# Mutating a nanobody against a Sodalis ketopantoate reductase family protein

The target is a ketopantoate reductase family protein from Sodalis, possibly one domain of it: MPSITTALWEKWILLSSLGGITCLMRGTIGQVAAAPGGEAFAHALIEEVASVAEAGGYRRRDEVIAETTSLLTQ

The starting nanobody, numbered sequentially along its chain: EVKLVESGGGLVQPGGSLRLSCAASGSISSLMAMGWYRQTPGKQRDLVADILRRGTIHYGDSVKGRFTISRDNTKNTVYLQMNSLKPEDTAVYYCYGVDSYGTQYWGQGTQVTVSS

Backbone model:
């Protein structure tokens, strides 16, 4: 089981990425994923958010980042 | 500013291979992502593969295991190696990039046709 700090970072990554994607693209996740370039933009934004968490001390778990990516590009 | 120019498209038989290149003007390290989309007539552009600034790669499900994206920062070039090509891969392939402001850059496209 991950530490509480790790779990909090992973929640923060999901929520910040969701907010960033939907706000910047002005749509639901599905609408963004269907738009030209939207999926690649979502990939890029999630990675940038994850890198901020890493700068804060988060040690990334690749499978969790992959799950977040799958969830936010459907 | 980034400008993208594709090359390497053509006609190929099923089972064959092609390598697409995308030369960028300026530094491609300034982009959050670069990659390839493809489009068939009457359909939206579909993500084929992207490579993120820090090296993470994603593939579309239909091309996973057959296509390989790579990047050469010394040549400002991104490549798509396409193996085991199928008629379903026939499309116009577009180089794509996005910067940290969300600005999207598209190449003009290169035709790939997979036919006997």
């Amino acid at each position: 089981m991950p530490s509480i700090t790790t779990a909090l970072w992973e929640k923060w990554i999901l929520l910040s990425s969701l907010g960033g994607i939907t706000c910047l693209m002005r749509g639901t996740i599905g609408q963004v994923a269907a738009a030209p370039g939207g999926e690649a933009f979502a990939h890029a934004l999630i990675e940038e958010v994850a890198s901020v968490a890493e700068a804060g001390g988060y040690r990334r778990r690749d499978e969790v980042i992959a799950e977040t990516t799958s969830l936010l590009t459907q | 500013e980034v400008k993208l120019v594709e090359s390497g498209g053509g006609l190929v038989q099923p089972g064959g291979s092609l390598r697409l290149s995308c030369a960028a003007s300026g530094s491609i390290s300034s982009l959050m992502a670069m990659g390839w989309y493809r489009q068939t007539p009457g359909k939206q552009r579909d993500l084929v593969a992207d490579i993120l600034r820090r090296g993470t790669i994603h593939y579309g499900d239909s091309v996973k295991g057959r296509f390989t994206i790579s990047r050469d920062n010394t040549k400002n070039t991104v490549y798509l190696q396409m193996n085991s090509l199928k008629p379903e891969d026939t499309a116009v392939y577009y180089c794509y990039g996005v910067d940290s402001y969300g600005t999207q850059y598209w190449g003009q496209g290169t035709q790939v046709t997979v036919s006997s």

Every structure and binding effect described here comes from computation rather than experiment.

## CDR1, CDR2 and the target helix

What does Met32Arg + Tyr96Ser do to the starting nanobody, our first baseline?

Result: Predicted affinity is far lower. In the baseline, Met32 in CDR1 rests against target Phe41, Ala44 and Glu48, while Tyr96 in CDR3 covers target Gly37 and Ala40 and hydrogen-bonds to the Gly37 backbone. The mutant cannot be placed reliably, so lost hydrophobic packing is only a plausible explanation.

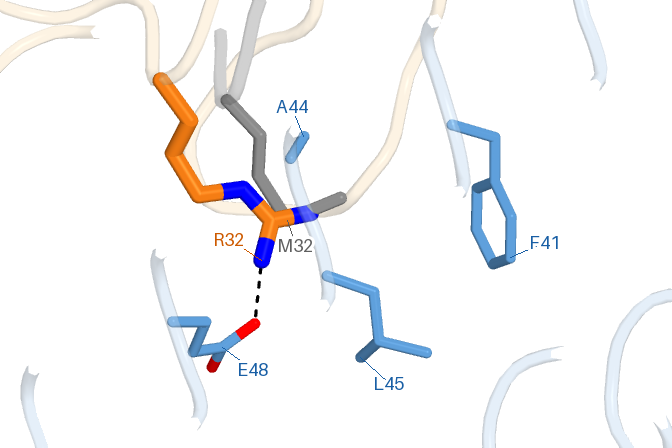
Met32Arg near target Phe41, Ala44 and Glu48, with the old side chain gray, the new one orange and target residues blue. Here and below, any dashes link polar atoms that lie close in one sampled model; some don't hold up in repeat predictions, and the text doesn't count them.

How about Met32Ile + Thr56Ser?

Result: This mutant outperforms in silico and becomes the baseline. Ile32 keeps methionine's partners, and position 56 in CDR2 still only grazes target Glu47. Elsewhere, binder Tyr37 gains a hydrogen bond to the target Gly37 backbone, and binder Asp50 and Val98 meet target Ala40 and Phe41, respectively. The stiffer isoleucine may help the surfaces settle together, though neither mutation is tested alone.

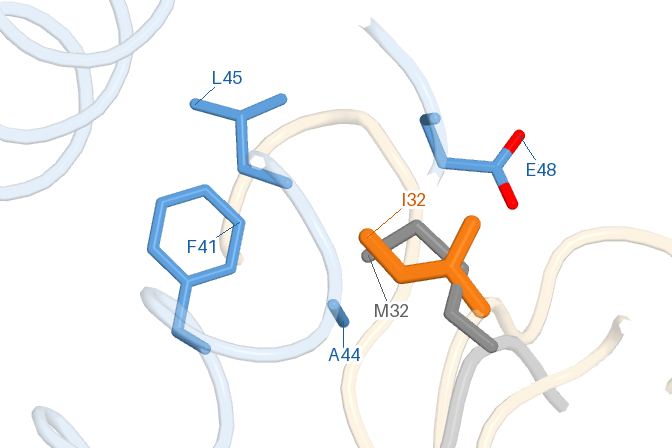
Met32Ile beside target Phe41, Ala44 and Glu48.

What happens with Ile32Met + Leu52Ala + Arg54Tyr?

Result: It underperforms the baseline in silico. In CDR2, Leu52 lies across target His43, Ala44 and Glu47, whereas alanine hardly reaches the helix. Tyr54 still touches the target but gives up arginine's salt bridges to target Glu47 and Glu54. These losses probably outweigh Met32's added contact with target Leu45.

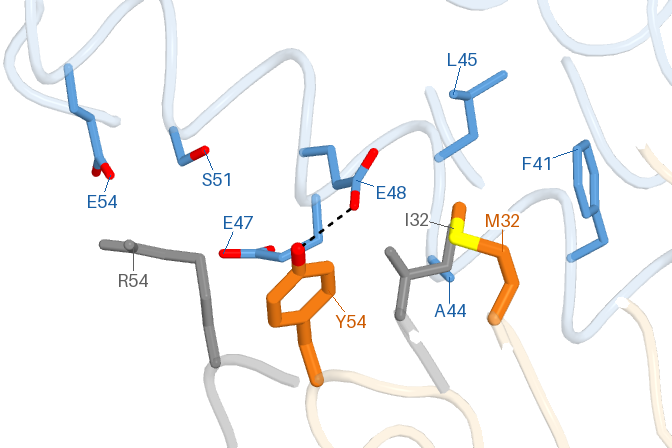
Ile32Met and Arg54Tyr with target Phe41, Leu45, Glu47 and Glu54.

## Polar contacts in CDR2 and CDR3

How does Asp50Tyr + Tyr101Trp + Gln104Arg fare?

Result: Predicted affinity is lower. Tyr50 keeps a hydrogen bond to target His43 and adds one to Glu39. In CDR3, Arg104 newly reaches target Met25, and position 101 still just brushes target Leu24. However, framework Tyr37 loses target Ala40 and framework Leu47 loses target Glu39, suggesting that the added bulk displaces the framework.

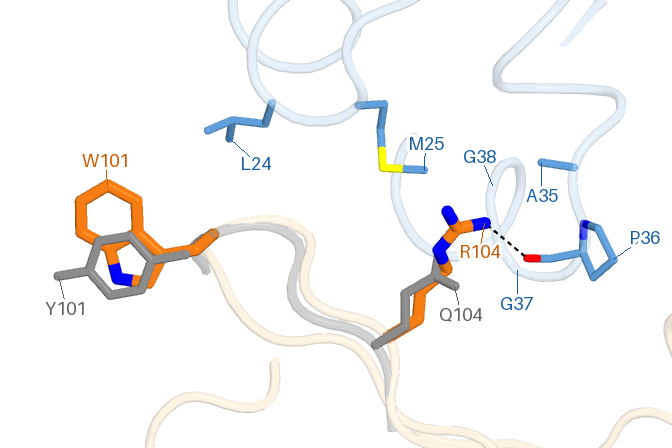
Gln104Arg and Tyr101Trp near target Leu24, Met25, Pro36 and Gly37.

And Arg53Lys + Gln104Glu?

Result: The pair underperforms by a wide margin in silico. The baseline's Arg53 forms a salt bridge with target Glu48, and its Gln104 hydrogen-bonds to the backbone of target Pro36. No trustworthy complex emerges for the mutant. Lysine may fit the bridge poorly, or the cost may come from glutamate, which cannot donate a hydrogen bond to a backbone carbonyl.

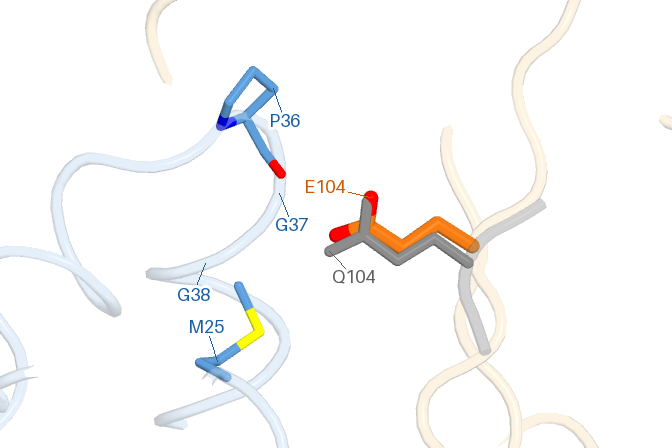
Gln104Glu beside target Met25, Pro36 and Gly37.

What comes of Arg54Thr + Ser100Arg?

Result: Predicted affinity is higher, and both mutations join the baseline. Thr54 replaces arginine's salt bridges with a hydrogen bond to target Glu47, against which it also sits. Ser100 in CDR3 only skims target Leu24, and Arg100 has no consistent partner in this model. A compact polar residue may suit position 54, or moving the positive charge may help.

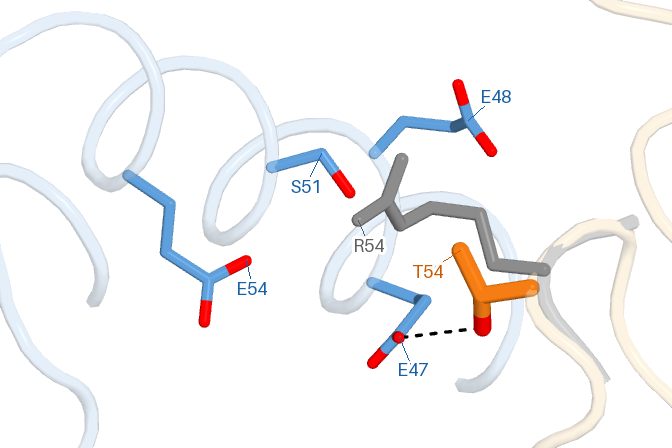
Arg54Thr with target Glu47, Ser51 and Glu54.

Where does Arg53Ser + His58Ser lead?

Result: To much lower predicted affinity. Serine is probably too short to preserve either Arg53's salt bridge to target Glu48 or His58's packing against target His43, although the mutant's binding geometry is too uncertain to inspect. Both mutants that replace Arg53 fall far behind, but each carries a second mutation.

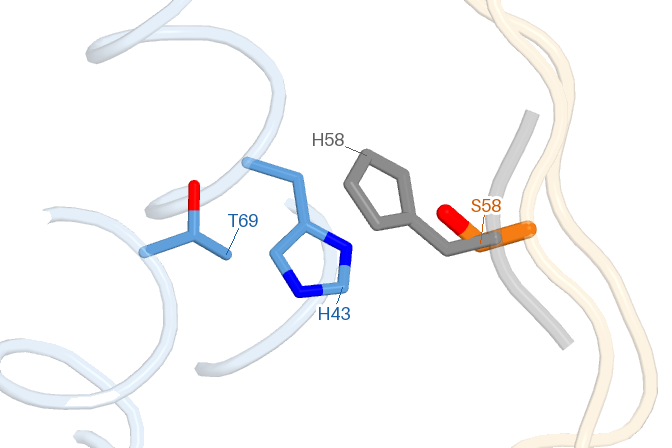
His58Ser near target His43 and Thr69.

Does Leu31Ile + Gln104His change the prediction?

Result: The mutant underperforms in silico. Position 31 in CDR1 makes no lasting target contact with either side chain. His104 keeps glutamine's contact with target Gly37 and adds Met25, so the contacts do not explain the decline.

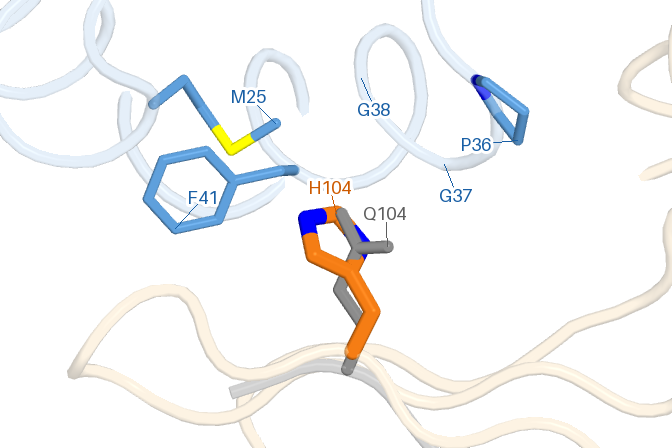
Gln104His beside target Met25, Gly37 and Phe41.

## The hydrophobic patch around target Phe41

What is the effect of Ile32Met + Met34Val?

Result: Predicted affinity comes out lower. Met32 adds target Phe41 to the Ala44 and Glu48 that Ile32 touches in this baseline, while binder position 34 stays out of steady contact. Binder Tyr37 loses its hydrogen bond to target Gly37, and binder Gln104 loses contact with the same glycine. Either mutation could be shifting how the nanobody sits.

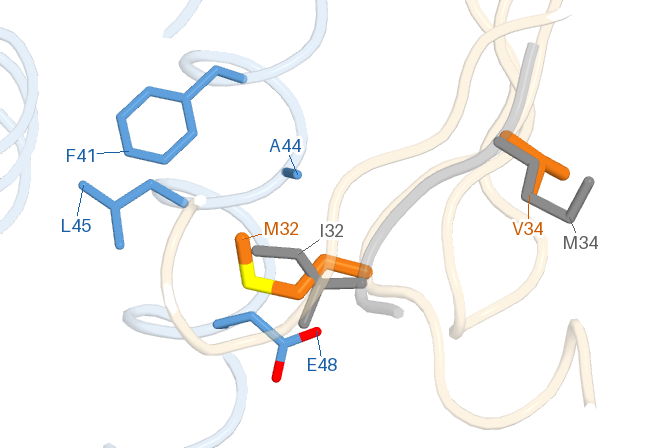
Ile32Met and Met34Val with target Phe41, Ala44 and Glu48.

How does Leu52Ile + Gly102Pro compare?

Result: In silico, it underperforms the baseline. Ile52 retains leucine's partners, and Pro102 in CDR3 meets target Leu24, Met25 and Phe41, where glycine only grazes Phe41. Yet binder Ile32 parts from target Glu48, and binder Gln104 from target Gly37. Proline's constrained backbone or isoleucine's branching may disturb the wider fit.

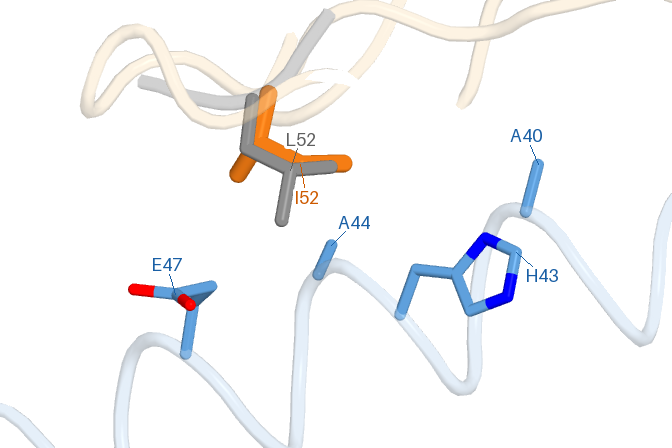
Leu52Ile against target His43, Ala44 and Glu47.

What about Ile32Met + Val98Phe?

Result: Predicted affinity is sharply lower. Val98 in CDR3 touches only target Phe41, while Phe98 also spreads over Ala40 and Ala44. Position 32 loses target Ala44, binder Asp50 loses target Ala40, and binder Gln104 and Trp106 both lose target Gly37. The ring may act as a wedge between closely fitting surfaces.

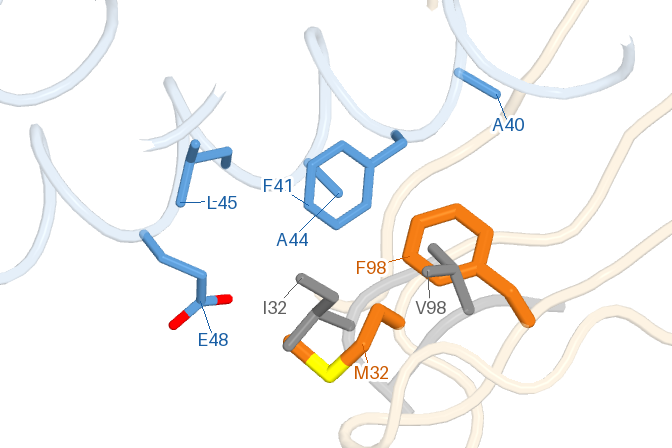
Ile32Met and Val98Phe with target Ala40, Phe41, Ala44 and Glu48.

What does Tyr96Trp + Asp99Thr + Gly102Ala do?

Result: It outperforms in silico and takes over as the baseline. Trp96 gives up tyrosine's backbone hydrogen bond but extends its packing from target Gly37 and Ala40 to Phe41. Ala102 settles against target Leu24 and Phe41, while position 99 stays marginal. Binder Leu47 gains target Ala40, and binder Gln104 trades contact with target Gly37 for a hydrogen bond to the Pro36 backbone. Fuller coverage of the hydrophobic patch is a likely reason, but no single mutation can take the credit.

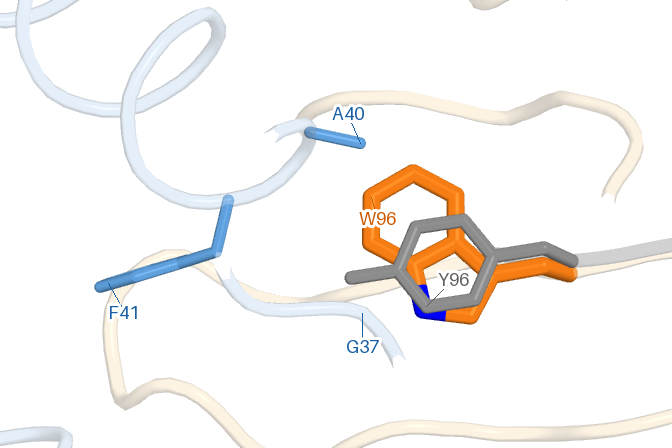
Tyr96Trp over target Gly37, Ala40 and Phe41.

## Along the target helix, from Ala40 to Glu48

How does the baseline respond to Asp50Ser + Leu52Ala + Tyr101Phe?

Result: The mutant underperforms heavily in silico. Ser50 loses aspartate's hydrogen bond and packing with target His43, and Ala52 no longer reaches that histidine either. Phe101, like tyrosine, only brushes target Leu24. Uncovering target His43 probably costs more than the new contacts from binder Ile32 and Ser56 recover.

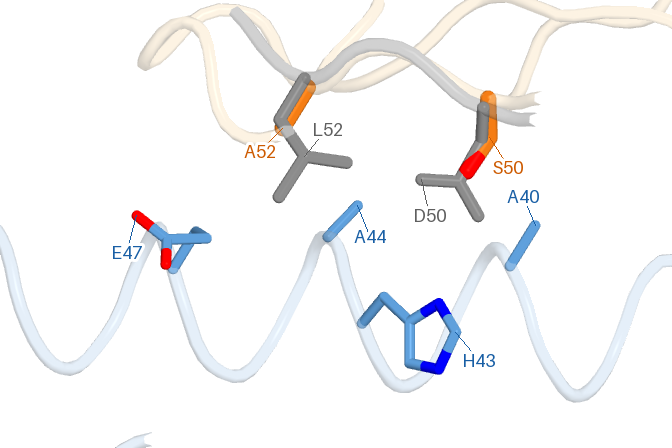
Leu52Ala and Asp50Ser with target Ala40, His43, Ala44 and Glu47.

What follows from Ser56Thr + Trp96Tyr?

Result: Predicted affinity is essentially unchanged, and the baseline stays. Tyr96 recovers the hydrogen bond to target Gly37 but loses Phe41, while Thr56 hydrogen-bonds to target Glu47. The polar gains may balance the lost packing, which cautions against treating tryptophan as essential.

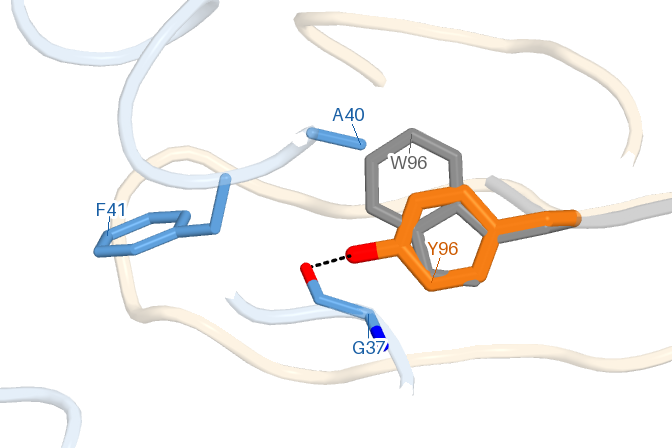
Trp96Tyr beside target Gly37, Ala40 and Phe41.

And Leu52Asn + Trp96Phe?

Result: This pair has lower predicted affinity. Asn52 loses target His43, and Phe96 keeps only target Ala40, leaving Gly37 and Phe41. Phenylalanine has neither tryptophan's reach nor tyrosine's hydroxyl, so both mutations could contribute.

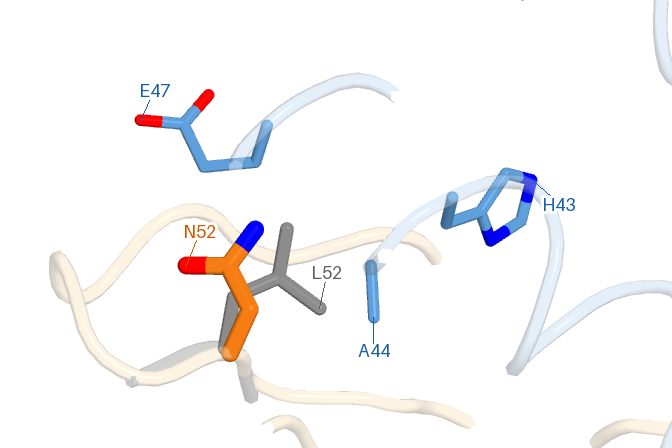
Leu52Asn near target His43, Ala44 and Glu47.

How does Ile32Met + Tyr101Asp perform?

Result: It underperforms in silico. Met32 adds target Phe41, and position 101 remains at the fringe of target Leu24. The contacts offer no clear cause, though an extra negative charge may be unwelcome on a binder facing an acidic helix.

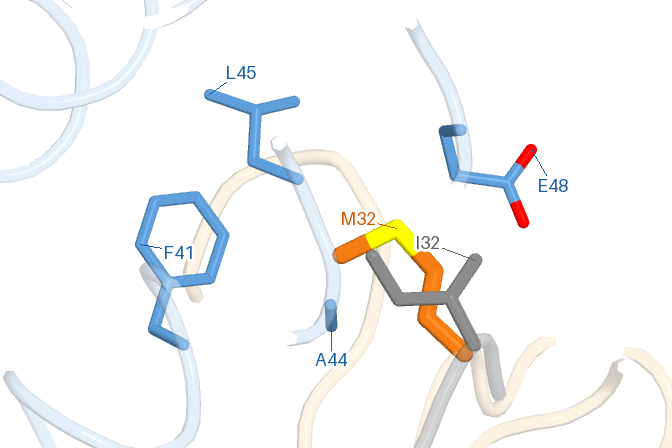
Ile32Met against target Phe41, Ala44 and Glu48.

## The whole interface

The best design carries Met32Ile + Arg54Thr + Thr56Ser + Tyr96Trp + Asp99Thr + Ser100Arg + Gly102Ala, and its predicted affinity is far higher than the starting nanobody's.

Its sequence: EVKLVESGGGLVQPGGSLRLSCAASGSISSLIAMGWYRQTPGKQRDLVADILRTGSIHYGDSVKGRFTISRDNTKNTVYLQMNSLKPEDTAVYYCWGVTRYATQYWGQGTQVTVSS

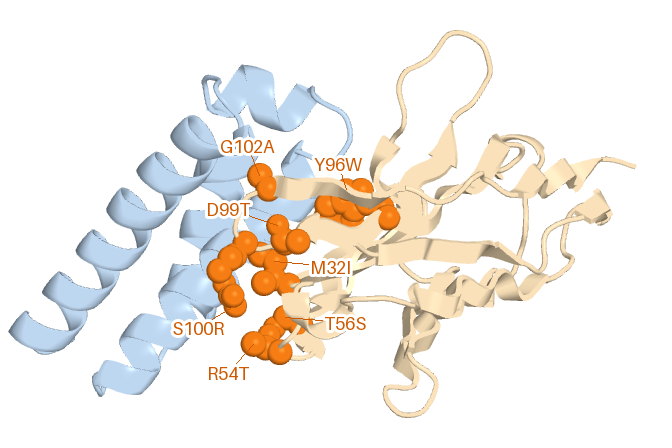
The final complex, with the target pale blue, the binder pale orange and side chains that differ from the start as orange spheres.

Because the mutations come in groups, preferences at single positions are inferences. Around target Ala40, Phe41 and Ala44, the predictions favor closely fitted hydrophobic side chains on the binder: isoleucine at 32, tryptophan or tyrosine at 96, valine at 98 and alanine at 102. Binder Tyr37, Leu47, Gln104 and Trp106 hold the adjoining target stretch from Pro36 to Ala40 through packing and backbone hydrogen bonds.

The predictions also favor enclosing target His43 with binder Asp50, Leu52 and His58, and giving the helix's glutamates polar partners. Binder Thr54 hydrogen-bonds to target Glu47, while binder Arg53, joined in the final model by Arg100, forms a salt bridge with target Glu48.

On the binder, they argue against shortening the side chains around that histidine, replacing Arg53 or Gln104, restoring Met32, or putting aromatic bulk at 50 or 98. An added contact is a poor trade when it loosens the framework's predicted fit against the target.